The target was a thioredoxin domain-containing protein from Cercospora.

Target sequence: MAVELENKKQYDELIASTPTVIVFAHANYTANSRTFKSHFNSVAEEKSADGKVAFAWYDAFDADDVNAELVVRTFPAYFVFQDGKRTKSVLSSLANPKQLDADVAELVG

Starting antibody Fv, numbered sequentially along each chain: VH: EVQLVQSGAEVKKPGSSVKVSCKASGYTFTDYIMNWVRQAPGQGLEWMGEIFPKYDMTFYAQKFQGRVTITADKSTSTAYMELSSLRSEDTAVYYCARVELDEDDLNVMAYWGQGTTVTVSS VL: DIQMTQSPSSLSASVGDRVTITCRISENAGNALAWYQQKPGKAPKLLIYAASNLDDGVPSRFSGSGSGTDFTLTISSLQPEDFATYYCQHDSASSVTFGQGTKLEIK

In silico complex, binder last:
């Protein structure tokens, strides 16, 4: 199950406590972000159970402190964190369902 | 029918501030991101920042962080850009430009104001 | 820091010529690249968005191609009204960046 991050405190705690996490920046005003959210949740449902990758998302206009940290202007976007460090940023037209599937496959092996 | 009409030319002294307005018409002002872009004489285009009026959310180019303030007045459908601590290097034409999302939700500047010349001289 | 380099910086060409302008970006931009035309004393005009799509009212002699880091604007048969400065633009996560411009002059 994907976790909704409501503020920076939740974001910081997840990044610090989780070996591998994907964080998706969502904004409801774009059609691609709404479509990506549905796909992201489906992937999270399928891939979270083995415990290798945690899936989280935030609404950029509700959790604005998280978005101030990540500085996302275009949506969707997602980031991969491994051992508390950001190892990948997937932005703009690159942040799409096919790219997520590929990145998740690489991370789960 | 989309129109962006900017305020008139300004002559300013170094150290002062300028506030340029951009009045929008022909669309729902709060639904679209507004950008500010400047162009010094004989130079290229330089992005300064943007505002999403619905959420009052702004982003600024790092070069201008701390000197630029972008605001929007929803009741008048007007965006503003204020640049403080002016220097001669700030002499430029300042444009507002409305972002439009394409079918891939990519931001493009499809509509531009006529430009506002700001001259900074002693 | 995103670097965007247009080539050439300027060129002279004759009416009827095929003209190619390139834009190289220091990061993978996908298709998030636009082209603008600017004539002296005027605001820029959007020509191409999402690398290859013509904006409404733009003549079909203009075309855009490329993805990733290398993009091209082509004018298939240059007309007198095409003498202008052309800019590429990329919309990244943190900023909007323009290329330095390409001035196209009549020969």
């Amino acid at each position: 199950m994907a976790v909704e991050l409501e503020n920076k405190k939740q974001y910081d705690e997840l990044i610090a406590s989780t070996p591998t996490v994907i964080v998706f920046a969502h904004a409801n005003y774009t059609a691609n972000s709404r479509t990506f959210k549905s796909h992201f949740n489906s992937v999270a449902e399928e891939k979270s159970a083995d415990g290798k990758v945690a899936f989280a998302w935030y609404d950029a206009f509700d959790a604005d402190d998280v978005n101030a940290e990540l500085v996302v202007r275009t949506f969707p976007a997602y980031f991969v964190f491994q051992d508390g460090k950001r190892t990948k940023s997937v932005l703009s037209s690159l942040a799409n369902p096919k790219q997520l599937d590929a990145d998740v496959a690489e991370l789960v092996g | 029918e989309v129109q962006l009409v900017q305020s008139g030319a300004e002559v300013k002294k170094p150290g002062s501030s300028v506030k340029v307005s951009c009045k929008a018409s022909g669309y729902t002002f709060t639904d679209y991101i507004m950008n500010w872009v400047r162009q010094a004489p004989g130079q290229g285009l330089e992005w300064m920042g943007e505002i999403f009026p619905k959420y009052d959310m702004t982003f600024y180019a790092q070069k201008f962080q701390g000197r630029v303030t972008i605001t929007a007045d929803k009741s008048t459908s007007t965006a503003y850009m204020e640049l403080s601590s002016l220097r001669s290097e700030d002499t430029a034409v300042y444009y507002c430009a409305r972002v439009e999302l394409d079918e891939d939700d990519l931001n493009v500047m499809a509509y531009w104001g006529q430009g506002t010349t700001v001259t900074v001289s002693s | 820091d995103i670097q965007m380099t247009q080539s050439p910086s300027s060129l002279s060409a004759s009416v009827g010529d095929r003209v190619t302008i390139t834009c190289r970006i220091s990061e993978n931009a996908g298709n998030a690249l636009a082209w603008y035309q600017q004539k002296p004393g005027k605001a820029p005009k959007l020509l191409i968005y999402a690398a290859s799509n013509l904006d409404d009212g733009v003549p079909s002699r203009f075309s855009g191609s490329g993805s990733g880091t290398d993009f091209t604007l082509t004018i298939s048969s240059l007309q007198p009204e095409d003498f202008a400065t052309y800019y590429c633009q990329h919309d990244s996560a943190s900023s909007v960046t323009f290329g330095q411009g390409t001035k196209l002059e009549i020969k």

The structures and effects reported here came from a structural model and, though plausible, remain unverified predictions.

The first variant, light-chain D91W, ranked far lower than the starting design. Asp91, in CDR-L3, had formed a salt bridge with target Arg73, and with tryptophan no reliable binding pose emerged. A bulky, uncharged ring probably fitted poorly beside the arginine.

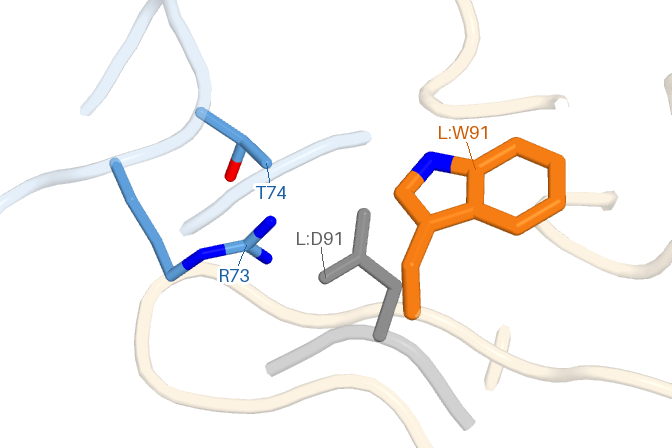
Light-chain D91W beside target Arg73 and Thr74, with the old side chain gray, the new one orange and target residues blue. In every panel, a dashed line is a polar contact in that particular model; a bond that most other predictions lack is treated as absent in the text.

Light-chain A32M was predicted to weaken binding. Alanine at this CDR-L1 position only grazed target Ser92 and Ser93, whereas methionine packed against Ser93. The added contact brought no benefit, perhaps because this polar loop left little room for a long hydrophobic side chain.

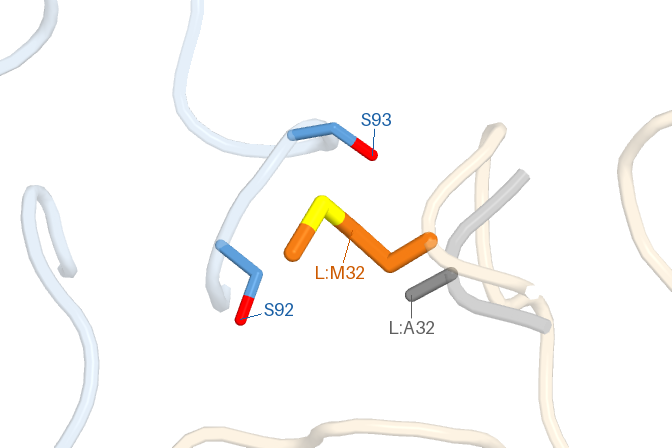
Light-chain A32M with target Ser92 and Ser93.

The predicted effect of heavy-chain Y55F + L101E with light-chain S92D was strongly negative. Tyr55 and Leu101 had packed against target Phe61 and Tyr29, respectively, and the backbone of light-chain Ser92 had hydrogen-bonded to target Arg73. The variant could not be placed with confidence. Replacing leucine with a charge beside an aromatic ring may have been costly, but the mutations could not be separated.

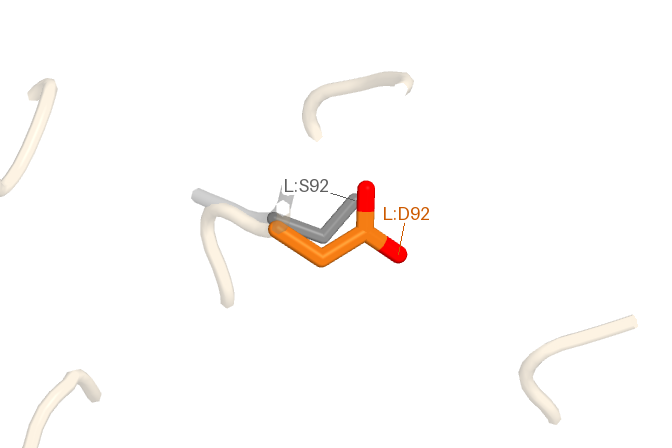
Light-chain S92D, with no target residue near enough to be drawn.

Heavy-chain E50Y with light-chain G30V + S94Q also ranked far lower, leaving the starting design as the current lead. Glu50, in CDR-H2, had packed against target Arg73 and formed a salt bridge with it, while both light-chain residues lay at the fringe of the interface. No dependable pose was found. Losing the salt bridge was a plausible cause, although crowding by the larger light-chain residues was also possible.

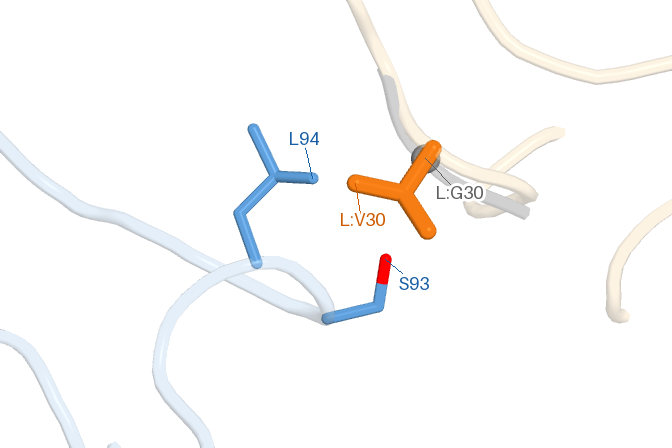
Light-chain G30V near target Ser93 and Leu94, with the variant overlaid on the earlier design's pose.

Light-chain D91N + A93N + S95T was predicted to bind better and became the current lead. Within CDR-L3, Asn91 exchanged the salt bridge to target Arg73 for a hydrogen bond, and Thr95 kept the backbone hydrogen bond to that arginine. Ala93 had offered backbone hydrogen bonding to Arg73 and packing on target Leu91. Asn93 added hydrogen bonds to the target backbone at Val71, Arg73 and Thr74, along with packing on Val72 and Arg73. An amide, able to both donate and accept hydrogen bonds, seemed well matched to this loop, though no mutation could be credited individually.

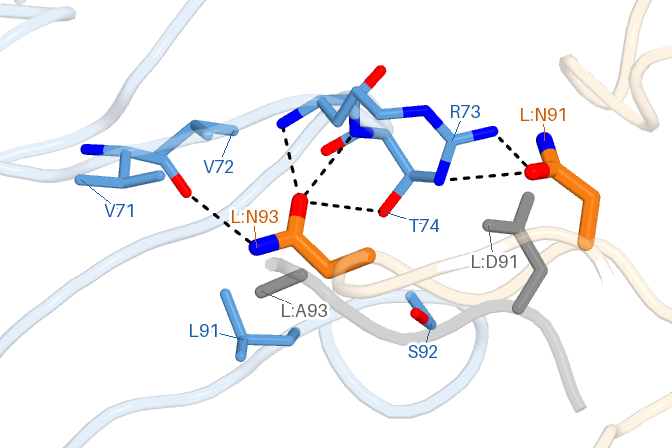
Light-chain A93N + D91N with target Val71, Val72, Arg73, Thr74, Leu91 and Ser92.

Heavy-chain V99I was predicted to be neutral and was not retained. Neither residue at this CDR-H3 position made sustained contact with the target. Nearby, heavy-chain Asp105 stopped packing on target Tyr29, without evident cost.

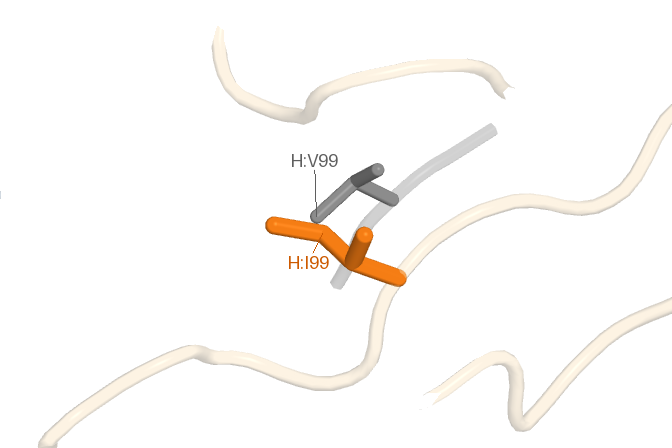
Heavy-chain V99I, with no target residue within drawing range.

Heavy-chain K54P with light-chain N91D + N93Y was predicted to bind much worse. Position 54 stayed clear of the target, and Asp91 restored the salt bridge to target Arg73. Tyr93 packed against target Val72, Phe79, Ser89 and Leu91 but gave up the side-chain hydrogen bonds of asparagine. Heavy-chain Asp104 and Asp105 also lost hydrogen bonds to target Asn32 and Tyr29. The new packing and salt bridge apparently failed to offset these losses, or a possible distortion of CDR-H2 by proline.

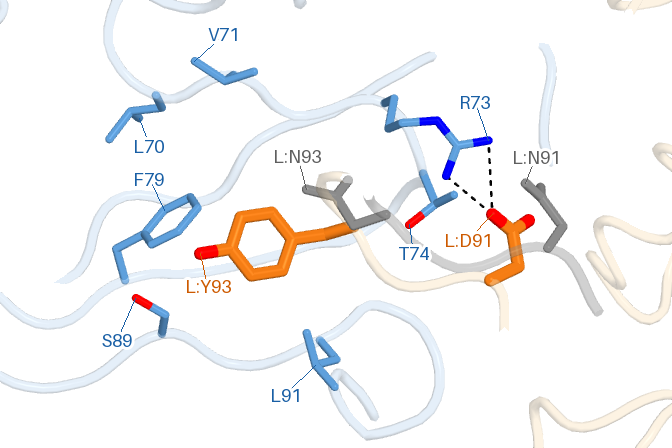
Light-chain N93Y + N91D with target residues including Val71, Arg73, Thr74, Phe79, Ser89 and Leu91.

Heavy-chain M57R was predicted to strengthen binding and was carried forward. Methionine, in CDR-H2, had packed on target Phe61. Arginine preserved that contact and added a hydrogen bond to the backbone of target Ala60. Its long side chain probably suited the site by lying against the ring while presenting a polar tip, with acidic target Asp64 nearby.

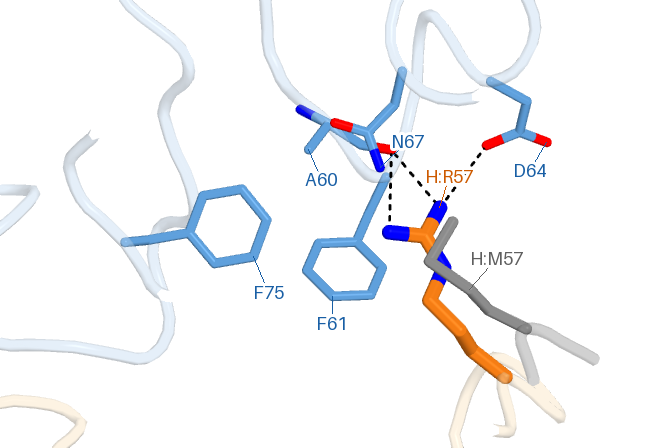
Heavy-chain M57R with target Ala60, Phe61, Asp64, Asn67 and Phe75.

Light-chain A32N + S92W + T95P ranked far below the current lead. Ala32 had lain just against target Ser93, and the backbones of light-chain Ser92 and Thr95 had hydrogen-bonded to target Arg73. The model gave no reliable pose. A large indole and a conformationally restricted proline could each have deformed CDR-L3, and position 32 had also been enlarged.

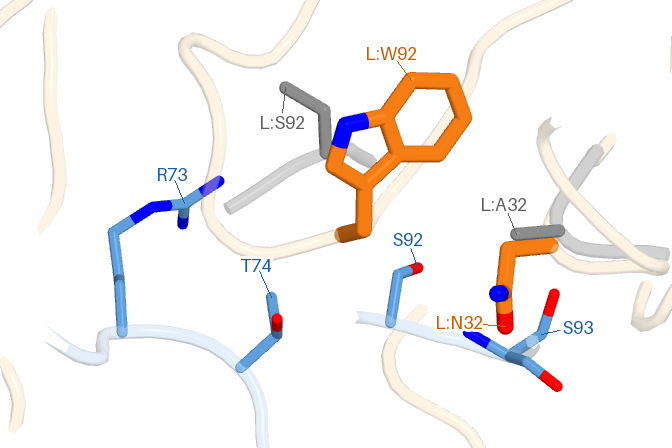
Light-chain S92W + A32N near target Arg73, Thr74, Ser92 and Ser93, with the variant overlaid on the earlier design's pose.

Light-chain N53S left the ranking essentially unchanged and was set aside. This CDR-L2 position had no lasting target contact with either side chain, consistent with its indifference to the exchange.

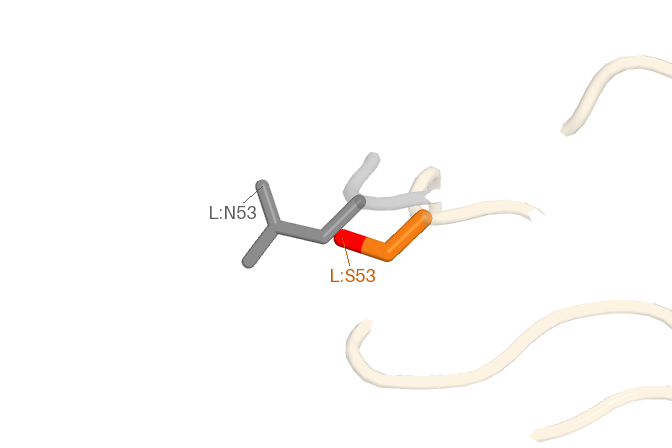
Light-chain N53S, with no target residue close enough to show.

For light-chain N28P, the predicted effect was negative. Both asparagine and proline, in CDR-L1, only brushed target Leu94. Some hydrogen bonds appeared elsewhere, but heavy-chain Ile33 and Asp105 lost contacts with target Tyr29, and heavy-chain Glu50 stopped packing on target Arg73. The local contacts did not explain the result, though proline may have altered the loop's shape.

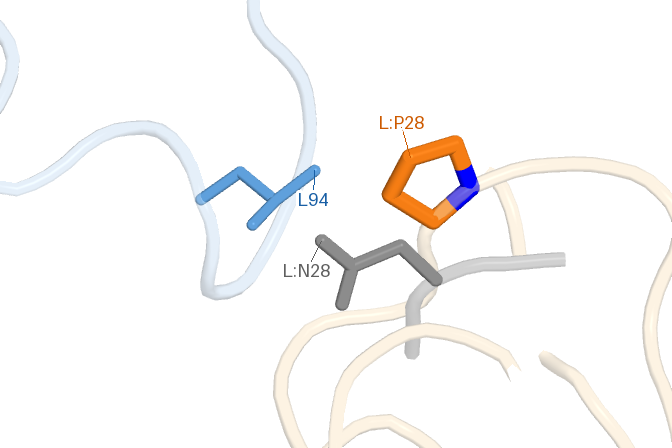
Light-chain N28P beside target Leu94.

Heavy-chain Y55F + F59L with light-chain G30Y was predicted to be strongly deleterious. In CDR-H2, Tyr55 had packed on target Phe61 and Phe59 on target Arg73, while Gly30 sat at the edge of target Ser93 and Leu94. No confident placement was obtained. Removing the ring beside the arginine or introducing bulk in place of glycine could have been responsible. Y55F again came with other mutations, so the value of the hydroxyl remained unknown.

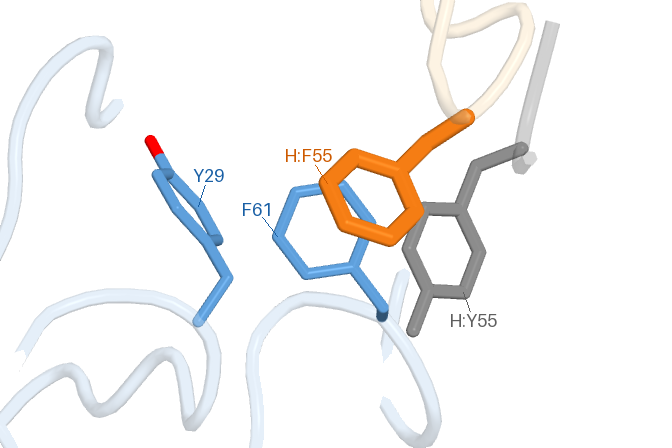
Heavy-chain Y55F with target Tyr29 and Phe61.

Heavy-chain Y55T, tested alone, was predicted to weaken binding greatly. Threonine scarcely reached target Phe61, against which tyrosine had packed, and heavy-chain Phe52 and Asp105 lost their contacts with target Tyr29. The large ring therefore appeared to support the surrounding aromatic patch, a role that a short side chain could not fill despite retaining a hydroxyl.

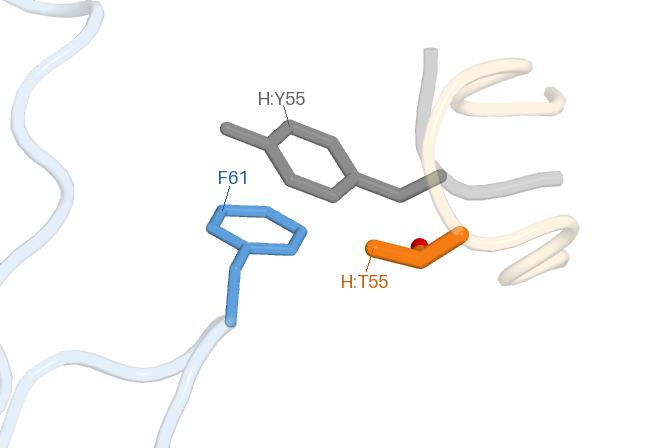
Heavy-chain Y55T beside target Phe61.

Light-chain S92T ranked lower than the current lead. Its backbone hydrogen bond to target Arg73 survived, but heavy-chain Glu50 no longer packed on that arginine. In CDR-H3, Asp105 lost its hold on target Tyr29, while Leu101 gained packing there and hydrogen bonds formed with target Asn32. These mixed changes gave no clear explanation, though a branched side chain may have fitted CDR-L3 less comfortably.

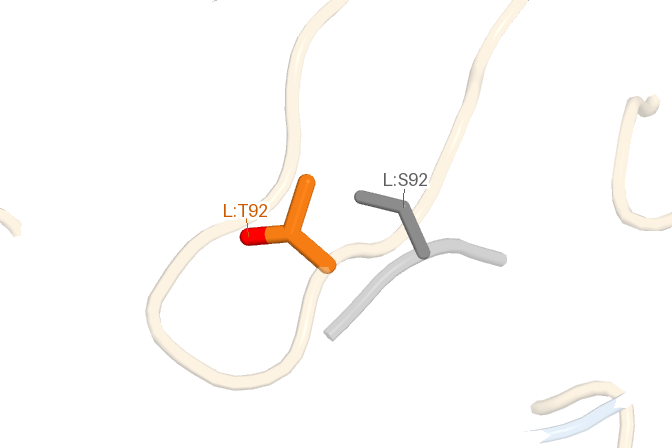
Light-chain S92T, with no target residue near enough to appear.

The combination of heavy-chain F52H + D104E with light-chain N28V was predicted to bind far worse. His52 kept phenylalanine's packing on target Tyr29 but not on target Phe61. Glu104 packed against target Asn32, which aspartate had only skimmed, and Val28 lost the marginal contact with target Leu94. A smaller, more polar ring at position 52 may have undermined the aromatic patch, although that mutation was not isolated.

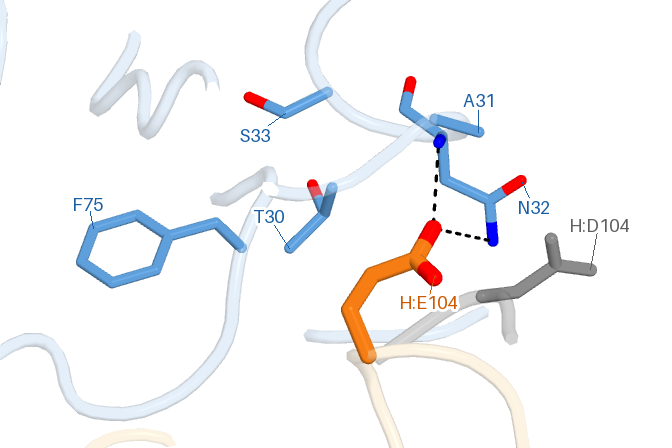
Heavy-chain D104E with target Thr30, Ala31, Asn32, Ser33 and Phe75.

Heavy-chain N107Q was predicted to be beneficial and became the current lead. Asparagine, in CDR-H3, had hardly reached target Arg73, whereas glutamine hydrogen-bonded to it and packed on target Thr74. The extra methylene presumably brought the amide within range. Heavy-chain Phe59 also gained packing on target Val71 and Val72, and heavy-chain Leu101 took over from Ile33 and Asp105 against target Tyr29.

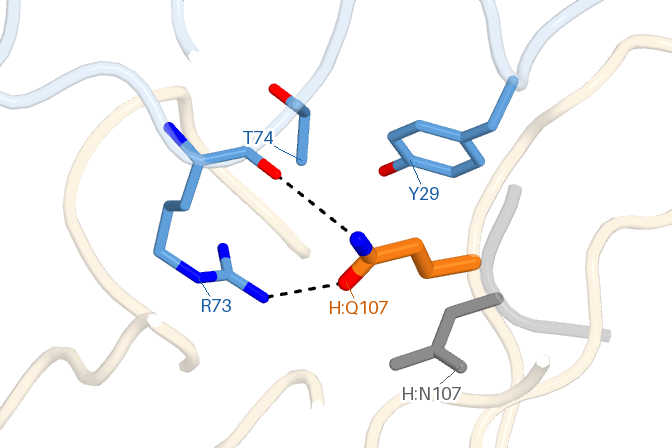
Heavy-chain N107Q with target Tyr29, Arg73 and Thr74.

Light-chain A32L ranked far lower. Leucine packed against target Ser92 and Ser93, where alanine had made only slight contact with the latter. Across the interface, heavy-chain Arg57 lost a salt bridge to target Asp64 that was present in the current lead, and heavy-chain Glu50 and Leu101 lost packing on target Arg73 and Thr30. As with methionine, added bulk here may have pushed the target out of its preferred position.

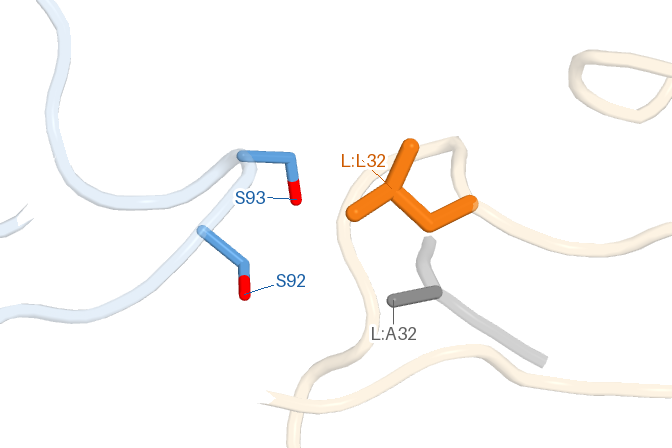
Light-chain A32L with target Ser92 and Ser93.

The best design overall combined heavy-chain M57R + N107Q with light-chain D91N + A93N + S95T. It ranked far higher than the starting design and had a confidently modelled interface.

Final sequence: VH: EVQLVQSGAEVKKPGSSVKVSCKASGYTFTDYIMNWVRQAPGQGLEWMGEIFPKYDRTFYAQKFQGRVTITADKSTSTAYMELSSLRSEDTAVYYCARVELDEDDLQVMAYWGQGTTVTVSS VL: DIQMTQSPSSLSASVGDRVTITCRISENAGNALAWYQQKPGKAPKLLIYAASNLDDGVPSRFSGSGSGTDFTLTISSLQPEDFATYYCQHNSNSTVTFGQGTKLEIK

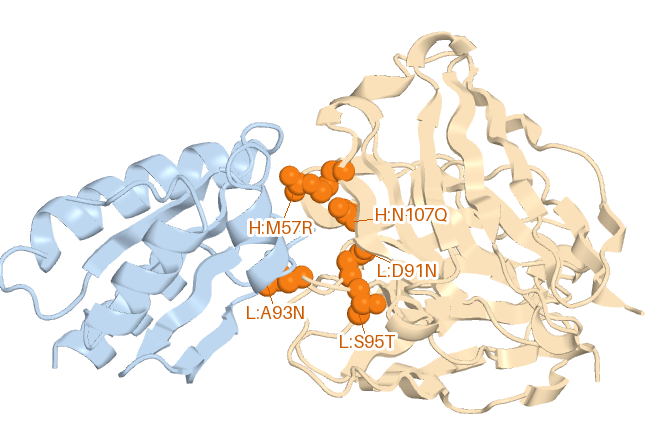
The final complex, with the target pale blue, the binder pale orange and side chains differing from the start as orange spheres.

The predictions favored a binder that surrounded target Arg73 with complementary groups: an acid at heavy-chain Glu50, a ring at heavy-chain Phe59, amides at heavy-chain Gln107 and light-chain Asn91, and the CDR-L3 backbone. Light-chain Asn93 extended this network to target Thr74. The aromatic patch of target Tyr29 and Phe61 was best served by heavy-chain Phe52, Tyr55 and Leu101, with Arg57 combining packing on Phe61 with polar contacts to target Ala60 and Asp64. Heavy-chain Asp104 and Asp105 supplied hydrogen bonds around target Ala31 and Asn32.

The predictions argued against shrinking heavy-chain Tyr55, placing tryptophan at light-chain position 91, branching light-chain Ser92 or introducing proline at light-chain position 28. Beside target Ser92 and Ser93, they favored a small residue at light-chain position 32 over larger hydrophobic ones. Conservative mutations away from the interface made little difference, and the predicted gains accompanied polar side chains that reached new hydrogen-bond partners while largely preserving existing packing.